# Side-chain replacements in a minibinder against a DUF982 protein

The starting design was a helical minibinder of 94 residues, directed at a DUF982 domain-containing protein from Rhizobium calliandrae.

Target sequence: MGQQWWDHSVTIQSAKPARLVTITSTERAAEFMLFEWSGKRGGKAFKAAKQSLIDARDGKASIDAARTAFLAAAEEAGIFFRH

Starting binder: VERRTPRRVARRLVRSFFRSILRRLLRLARRTLHTTTTTTRATETARRYLRAAHREYSEEFDEGEEAREEFIEEVEDLIELFELLIELRRERRA

The two are predicted to dock like this:
């Protein structure tokens, strides 16, 4: 199951460096949430996205559900993105 | 008889502790890419920081209890993301 590639990428504002980056997999989404997140991490959507990425790795949720939860977390944090 | 803004001072202290824990997790994440045992050590380091933050908060503030709980939850979420990332990278390379 490796990196769990996304069919539709997300372009999102990174905090470090302050640039737009493209997220194409669950691995990259987890890395972004951990190291490049520019907003608050304490919200319900952030926690739900974390769990959805784990569930997608375990085959308990779809990759598209994980991508959707990631976008909801970005929206909660006020992070600019395009998809 | 000084008037201060203790909420802003408390927030800066929480931010400082959180920043310190995040920096530790990032350093461990880099080292984890080189060994399989660093996942356990990253978890142990995060526990130490959680315990230190718990002591500082529980002694100082009634008003800090919600902030302390939010902080602990955030660090736990980061630990879980860290473990996920390590596992996904290990599967890619191992």
């Amino acid at each position: 199951m490796g990196q769990q590639w996304w069919d539709h990428s997300v372009t999102i504002q990174s905090a470090k460096p302050a640039r737009l980056v493209t997220i194409t997999s669950t691995e990259r989404a987890a890395e972004f949430m951990l190291f490049e997140w520019s907003g608050k991490r304490g919200g319900k959507a952030f926690k739900a996205a974390k769990q959805s990425l784990i569930d997608a790795r375990d085959g308990k949720a779809s990759i598209d559900a994980a991508r959707t939860a990631f976008l909801a977390a970005a929206e909660e944090a006020g992070i600019f993105f395009r998809h | 008889v000084e008037r201060r803004t203790p909420r802003r001072v408390a927030r800066r202290l929480v931010r400082s502790f959180f920043r310190s824990i995040l920096r530790r997790l990032l350093r461990l994440a880099r080292r984890t890419l080189h060994t399989t045992t660093t996942t356990t050590r990253a978890t142990e380091t995060a526990r130490r920081y959680l315990r230190a933050a718990h002591r500082e908060y529980s002694e100082e503030f009634d008003e800090g209890e919600e902030a302390r709980e939010e902080f602990i939850e955030e660090v736990e979420d980061l630990i879980e993301l860290f473990e996920l990332l390590i596992e996904l990278r290990r599967e890619r390379r191992a």

The binder's third helix lay along two target helices and reached the loop between them. Its leucines faced nonpolar residues such as the target's Met33, Leu34, Phe46 and Ile54, while its charged residues paired with target Glu27, Glu31, Lys47, Lys50 and Arg57. The first helix touched target Phe35.

All structures and outcomes here were computed, and no experiment backs any statement about binding. Each design was made from the baseline, the best design up to that point, and compared with it. Residues belong to the binder unless identified as the target's.

## Leu26 to Phe, Leu81 to Ile, Leu88 to Arg

Leu26 rested on target Phe35, Leu81 sat among target Ala30, Met33, Phe46 and Lys50, and Leu88 lay against target Thr26, Glu27 and Arg57. With all three replaced, the modelled interface held level, and the baseline stayed.

Ile81 kept the same neighbours, while Phe26 shifted to target Leu34. Arg88 hydrogen-bonded to the backbone of target Gly2 and formed a salt bridge with target Glu27, which Arg89 released. Gains and losses may have cancelled.

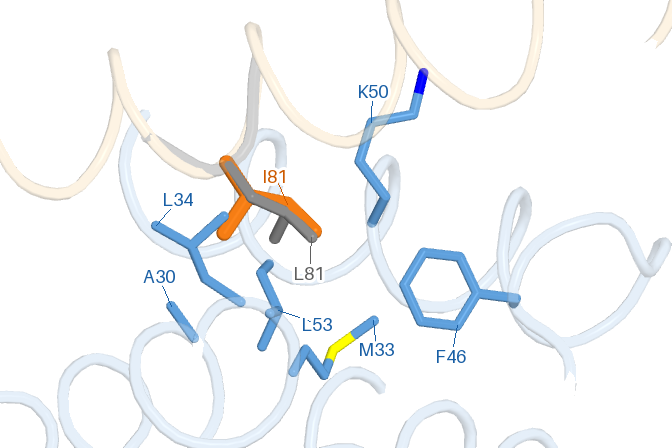
Leu81 to Ile near target Ala30, Met33, Phe46 and Lys50, with the old side chain gray, the new one orange and target residues blue. Each close-up shows one of several predicted models, with close polar atoms joined by dashes; some don't hold up in repeat predictions, and the text doesn't count them.

## Leu78 to Phe, Glu80 to Arg, Leu81 to Met

Leu78 touched target Leu34 and Arg41, Glu80 paired with target Lys50, and Leu81 occupied the nonpolar patch around target Met33. The modelled interface deteriorated sharply, and the design was dropped.

No reliable placement emerged. Arg80 would set a positive charge beside a lysine, and the reshaped nonpolar side chains may have fitted poorly, but these effects could not be separated.

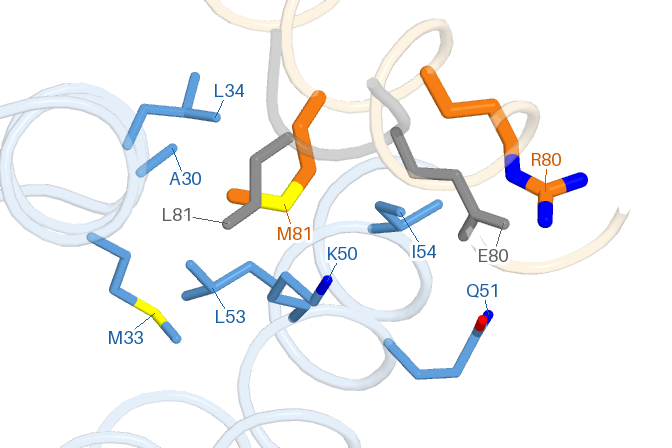
Leu81 to Met and Glu80 to Arg near target Met33, Leu34 and Lys50.

## Thr45 to Arg

Thr45, in the second helix, had no lasting contact with the target. Replacing it left the modelled interface essentially unchanged, and the baseline stood. Arg45 found no steady partner either, which probably explains why the added charge mattered little.

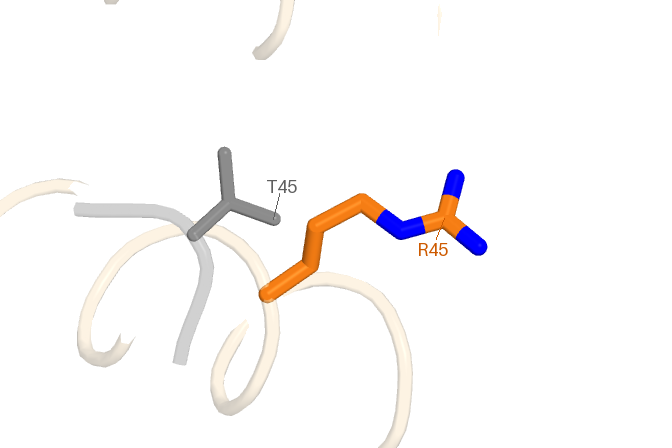
Thr45 to Arg, with no target residue near enough to draw.

## Leu88 to Phe

Leu88 lay against target Thr26, Glu27 and Arg57. With phenylalanine there, the modelled interface was about as good as before, so leucine stayed.

The ring kept those neighbours and also reached target Gly2, Gln3 and Gln4, but Arg89 lost its salt bridge to target Glu31. There was apparently room for a larger residue, with no net benefit.

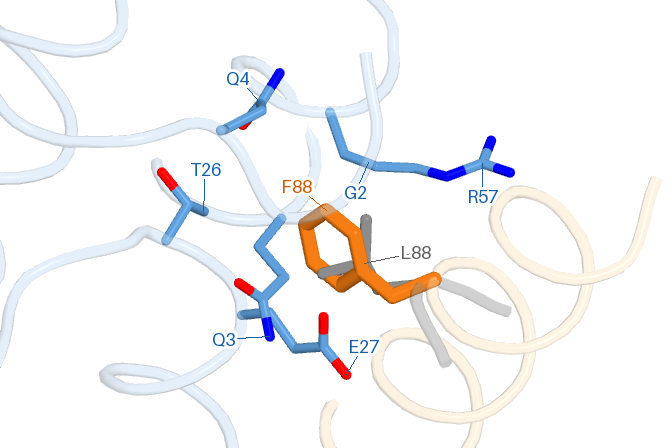
Leu88 to Phe near target Gly2, Gln3, Gln4, Thr26, Glu27 and Arg57.

## Glu73 to Gln, Phe82 to Leu, Leu85 to Thr

Glu73 grazed target Lys47, Phe82 rested on target Leu34, and Leu85 touched target Glu31 and Leu34. The modelled interface neither improved nor deteriorated appreciably, and the baseline remained.

Gln73 and Leu82 kept their predecessors' contacts, while Thr85 only brushed target Glu27, Ala30 and Glu31. Full leucine packing at position 85 therefore seemed dispensable in this combination.

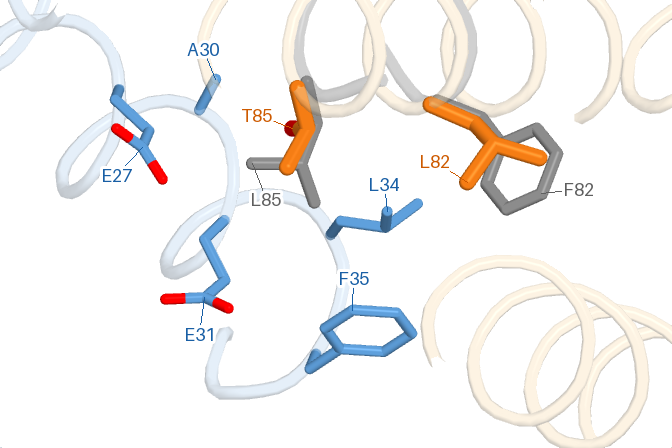
Leu85 to Thr and Phe82 to Leu near target Glu31 and Leu34.

## Phe18 to Ser, Leu22 to Phe, Leu81 to Ser

Phe18 had no steady target partner, Leu22 skimmed target Arg41, and Leu81 nestled against target Met33 and Phe46. A large deterioration of the modelled interface followed, and the design was discarded.

The binder had no dependable position. A small, polar serine at 81 would leave the nonpolar patch poorly covered, although losing Phe18 might also have disturbed the binder's own fold.

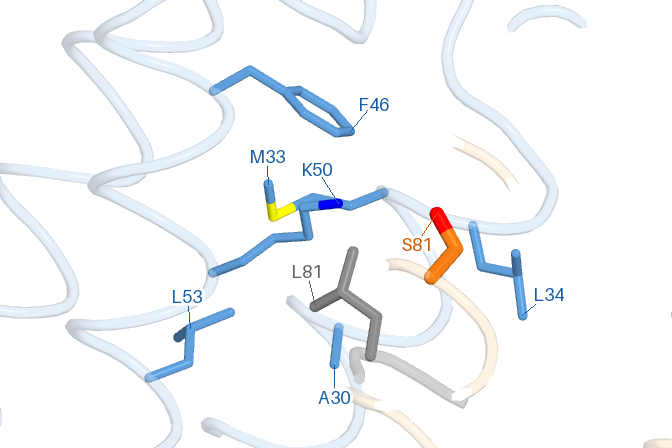
Leu81 to Ser near target Ala30, Met33, Phe46 and Lys50.

## Leu26 to Phe, Phe82 to Tyr, Leu84 to Gly

Leu26 touched target Phe35, Phe82 touched target Leu34, and Leu84 lay across target Leu53, Ile54 and Arg57. The modelled interface deteriorated severely, so none of these replacements was kept.

The complex could not be modelled with confidence. Phe26 had been tolerated earlier, and Gly84 was the likeliest cause, since glycine removes the packing side chain and tends to destabilize helices.

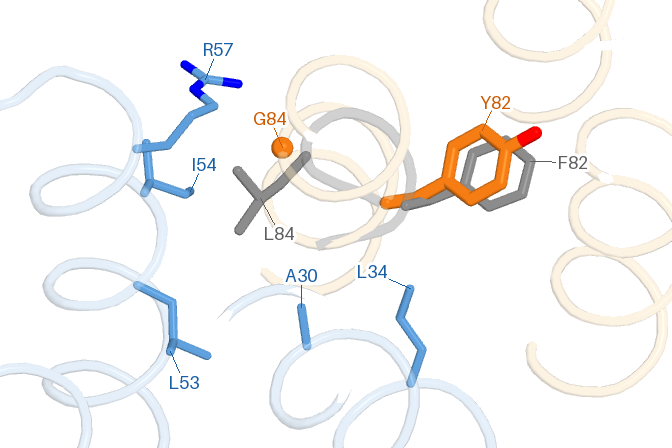
Leu84 to Gly and Phe82 to Tyr near target Leu34, Leu53, Ile54 and Arg57.

## Leu22 to Phe

Leu22 made only glancing contact with target Arg41. This replacement alone made little difference to the modelled interface and was not retained.

Phe22 had no steady target contact. Its harmlessness here suggested that the serines mattered more in the earlier design that contained it.

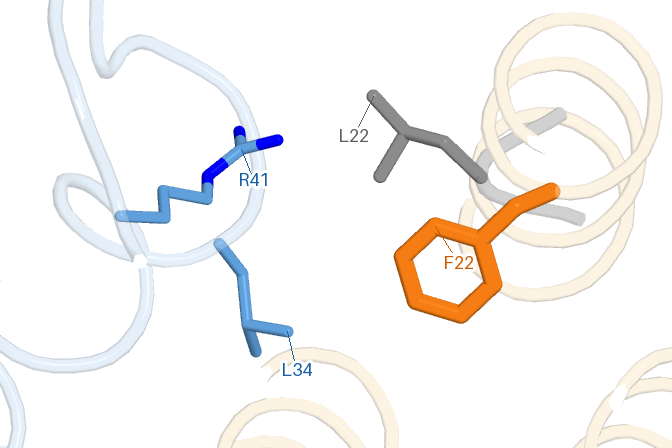
Leu22 to Phe near target Leu34 and Arg41.

## Leu22 to Arg, Phe82 to Tyr, Arg89 to Lys

Leu22 bordered target Arg41, Phe82 covered target Leu34, and Arg89 formed salt bridges with target Glu27 and Glu31. The modelled interface stayed comparable, leaving the baseline in place.

Lys89 kept only the bridge to target Glu27, and Arg22 brought a like charge near target Arg41, both without evident cost. Tyr82 still covered target Leu34, strengthening the suspicion that Gly84 had caused the earlier deterioration.

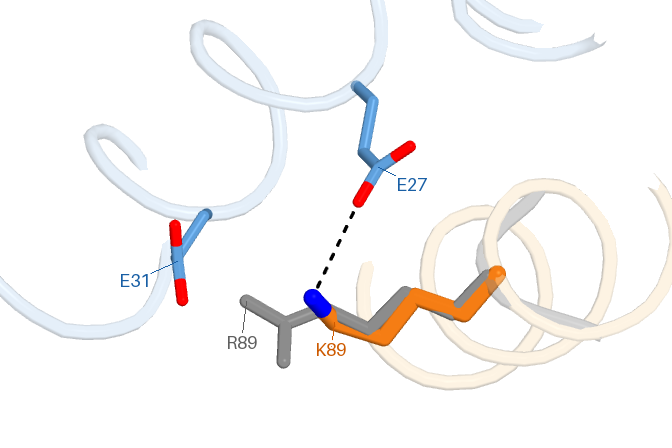
Arg89 to Lys near target Glu27 and Glu31.

## Ala29 to Leu

Ala29, in the first helix, touched target Phe35. With leucine in its place the modelled interface improved, and this design became the baseline.

Leu29 met the same ring. A larger nonpolar side chain probably covered more of it than alanine's methyl group could. As the only replacement, it could be credited with the gain.

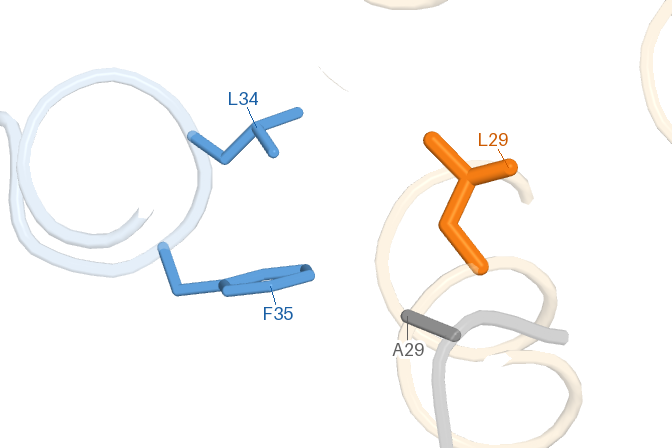
Ala29 to Leu near target Leu34 and Phe35.

## Leu29 to Glu, Leu84 to Lys, Leu88 to Gln

Leu29 rested on target Phe35, Leu84 on target Leu53, Ile54 and Arg57, and Leu88 on target Thr26, Glu27 and Arg57. The modelled interface deteriorated greatly, and the leucines were retained.

No trustworthy arrangement was found. Glu29 and Lys84 would bring charges against nonpolar surfaces, with Lys84 also near target Arg57. The share due to Gln88 was unclear, since polar arginine had been tolerated there.

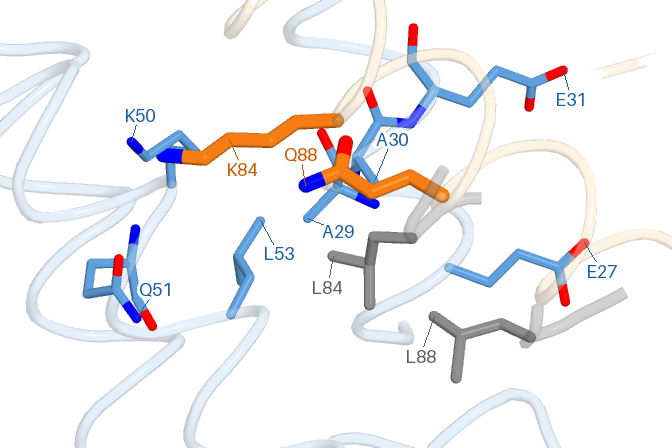
Leu88 to Gln and Leu84 to Lys, overlaid on the earlier pose near target Glu27, Lys50 and Leu53.

## Leu26 to Ile, Thr43 to Ile, Glu91 to Asp

In this baseline Leu26 touched target Leu34 and Phe35, Thr43 had no steady partner, and Glu91 grazed target Gly2. Together the replacements improved the modelled interface, and all were carried forward.

Ile26 rested on target Phe35, Ile43 remained without a partner, and Asp91 still grazed target Gly2. Phe82 gained contact with target Phe35, while Leu78 left target Arg41. Repacking around the ring may have helped, but the contacts did not clearly explain the gain.

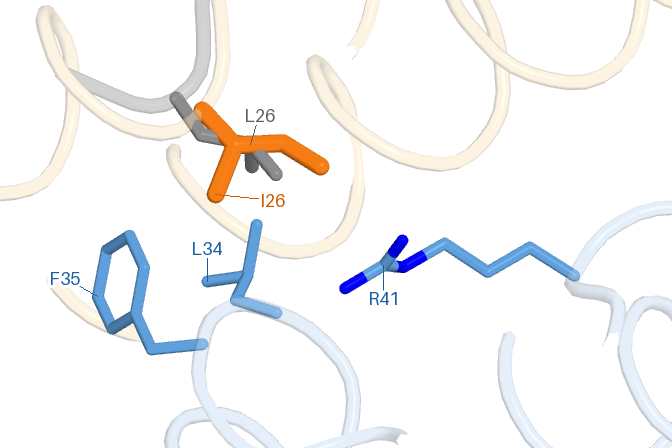
Leu26 to Ile near target Leu34, Phe35 and Arg41.

## Ala94 to Gln

Ala94, the binder's last residue, made no steady target contact. The modelled interface was much the same after its replacement, so alanine stayed. Gln94 also lacked a partner, as might be expected at a free chain end.

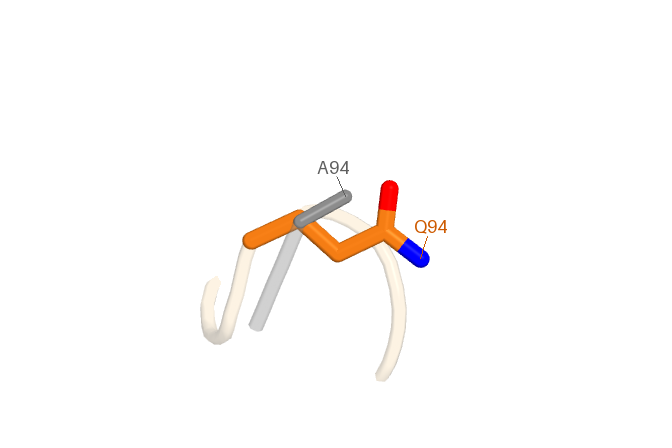
Ala94 to Gln, with no target residue within drawing range.

## Leu84 to Trp, Leu85 to Ala, Leu88 to Tyr

Leu84 touched target Leu53, Ile54 and Arg57, Leu85 touched target Glu27, Glu31 and Leu34, and Leu88 touched target Thr26 and Glu27. This design's modelled interface deteriorated markedly, and it was set aside.

Its placement was uncertain. A smaller residue at 85 and a ring at 88 had each been tolerated before, so the bulk of Trp84 was the leading suspect, though an unproven one.

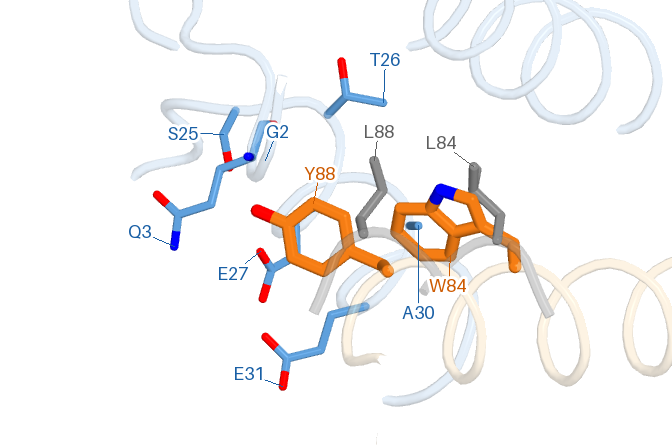
Leu84 to Trp and Leu88 to Tyr, overlaid on the earlier pose near target Thr26, Glu27 and Ala30.

## Ile26 to Thr, Leu29 to Lys, Glu73 to Tyr

Ile26 and Leu29 both pressed on target Phe35, while Glu73 brushed target Gly42 and Lys47. The modelled interface deteriorated by a wide margin, and the baseline was kept.

Thr26 scarcely reached target Phe35, and Arg30 lost contact with it, although Lys29 lay against target Glu31 and Phe35. Tyr73 only skimmed target Lys47. Poorer nonpolar cover of the ring was a plausible cause.

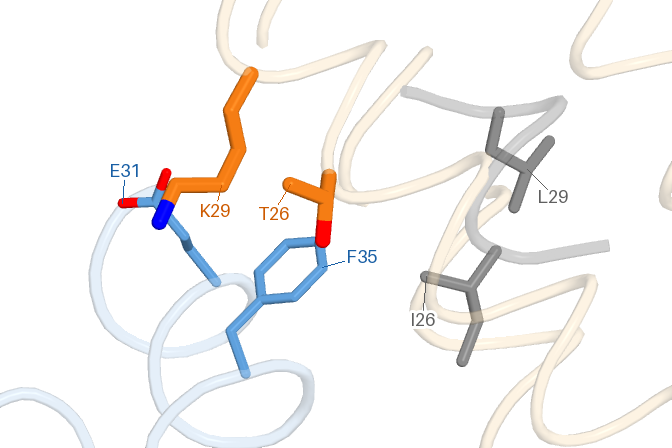
Leu29 to Lys and Ile26 to Thr near target Glu31 and Phe35, with the old binder overlaid on the new pose.

## Tyr57 to Phe, Asp62 to Pro, Asp77 to Asn

Tyr57 in the second helix and Asp62 in a loop had no steady target contacts, whereas Asp77 formed salt bridges with target Lys47 and Lys50. The modelled interface improved, making this design the new baseline.

Asn77 hydrogen-bonded to target Lys50 and the backbone of target Arg41, and packed against target Phe46. Nearby, Glu73 gained a hydrogen bond to the backbone of target Gly43, and Glu74 reached target Lys40. An amide can donate as well as accept hydrogen bonds, which may have suited this loop. Phe57 and Pro62 gained no partners, but could have contributed through the fold.

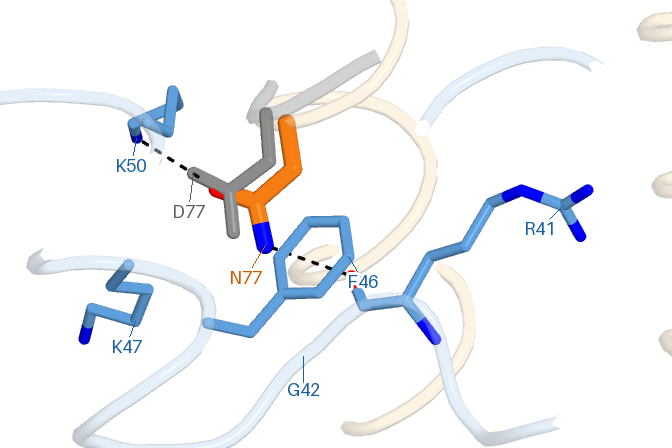
Asp77 to Asn near target Arg41, Phe46, Lys47 and Lys50.

## Glu73 to Pro, Glu80 to Gln, Leu88 to Gln

Glu73 now paired with target Lys40 and contacted target Gly42 and Gly43. Glu80 paired with target Lys50, and Leu88 lay against target Thr26, Glu27 and Arg57. The result was a steep deterioration of the modelled interface, and the design was rejected.

No convincing placement remained. Proline could have distorted the third helix, Gln80 would forfeit a salt bridge, and Gln88 would offer less nonpolar surface. Any of these might have contributed.

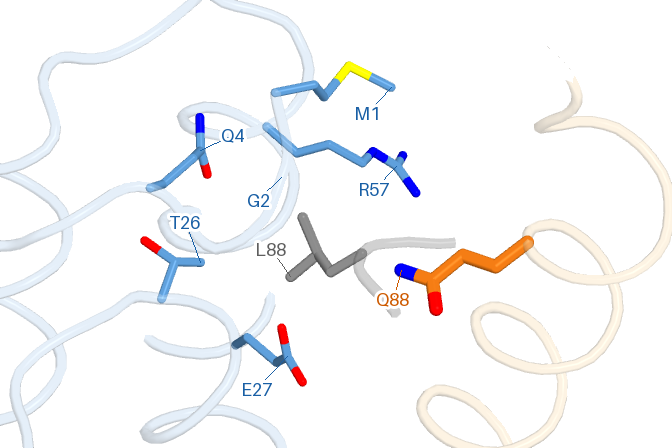
Leu88 to Gln, overlaid on the earlier pose near target Thr26, Glu27 and Arg57.

## Thr39 to Pro, Glu73 to Asn, Glu74 to Gln

Thr39 had no steady target contact. Glu73 engaged target Lys40, Gly42 and Gly43, while Glu74 touched target Lys40 and hydrogen-bonded to the backbone of target Arg41. The modelled interface held steady, and the baseline was unchanged.

Pro39 remained without a partner. Asn73 and Gln74 hydrogen-bonded to the backbones of target Gly42 and Arg41, respectively, and Glu70 took over the salt bridge to target Lys40. Neutral amides apparently sufficed along this loop.

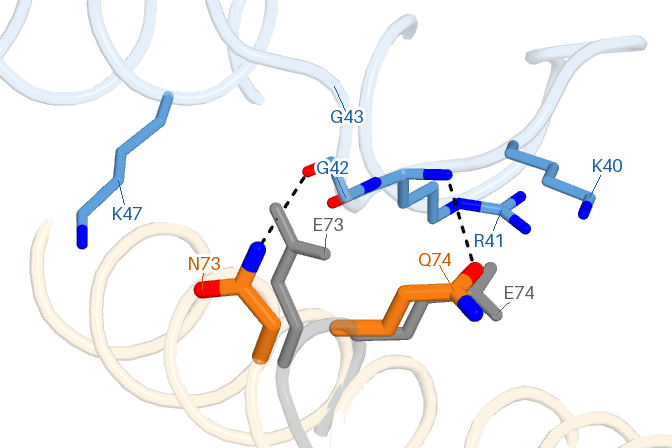
Glu74 to Gln and Glu73 to Asn near target Lys40, Arg41, Gly42 and Gly43.

## The resulting binder and what the target wants

The best design carried Leu26 to Ile, Ala29 to Leu, Thr43 to Ile, Tyr57 to Phe, Asp62 to Pro, Asp77 to Asn and Glu91 to Asp. Its modelled interface was confidently predicted and had improved greatly over the start.

Final binder: VERRTPRRVARRLVRSFFRSILRRLIRLLRRTLHTTTTTTRAIETARRYLRAAHREFSEEFPEGEEAREEFIEEVENLIELFELLIELRRDRRA

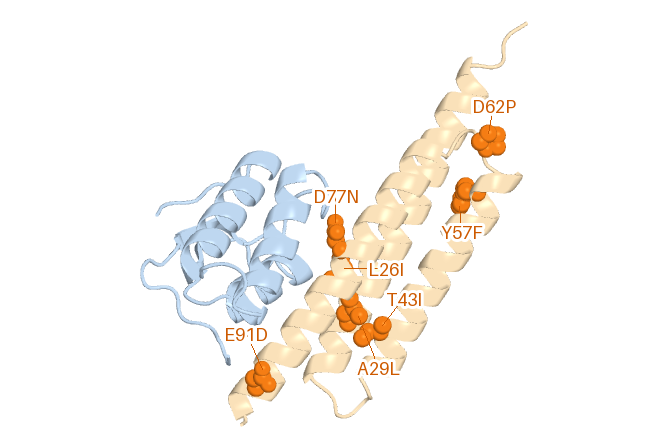
The final complex, with the target pale blue, the binder pale orange and side chains that differ from the start as orange spheres.

The predictions favored medium-sized aliphatic side chains at the centre of the third helix: leucine or isoleucine at 81, against target Met33 and Phe46, and leucine at 84, against target Leu53 and Ile54. They also favored nonpolar cover for target Phe35 from Ile26 and Leu29, the latter being the only individually demonstrated gain. Positions 82, 85 and 88 supported this packing and accepted some variation.

Around that core, the predictions favored hydrogen-bonding side chains at 73, 74 and 77 for the target's loop, with asparagine at 77. The best design also kept Glu80 opposite target Lys50, Glu87 opposite target Arg57, and Arg89 and Arg92 near target Glu27.

The predictions disfavored designs with a charge at 29, methionine or serine at 81, glycine, lysine or tryptophan at 84, glutamine at 88, proline at 73, or no negative charge at 80. Each of these appeared only alongside other replacements, so they are choices to avoid provisionally.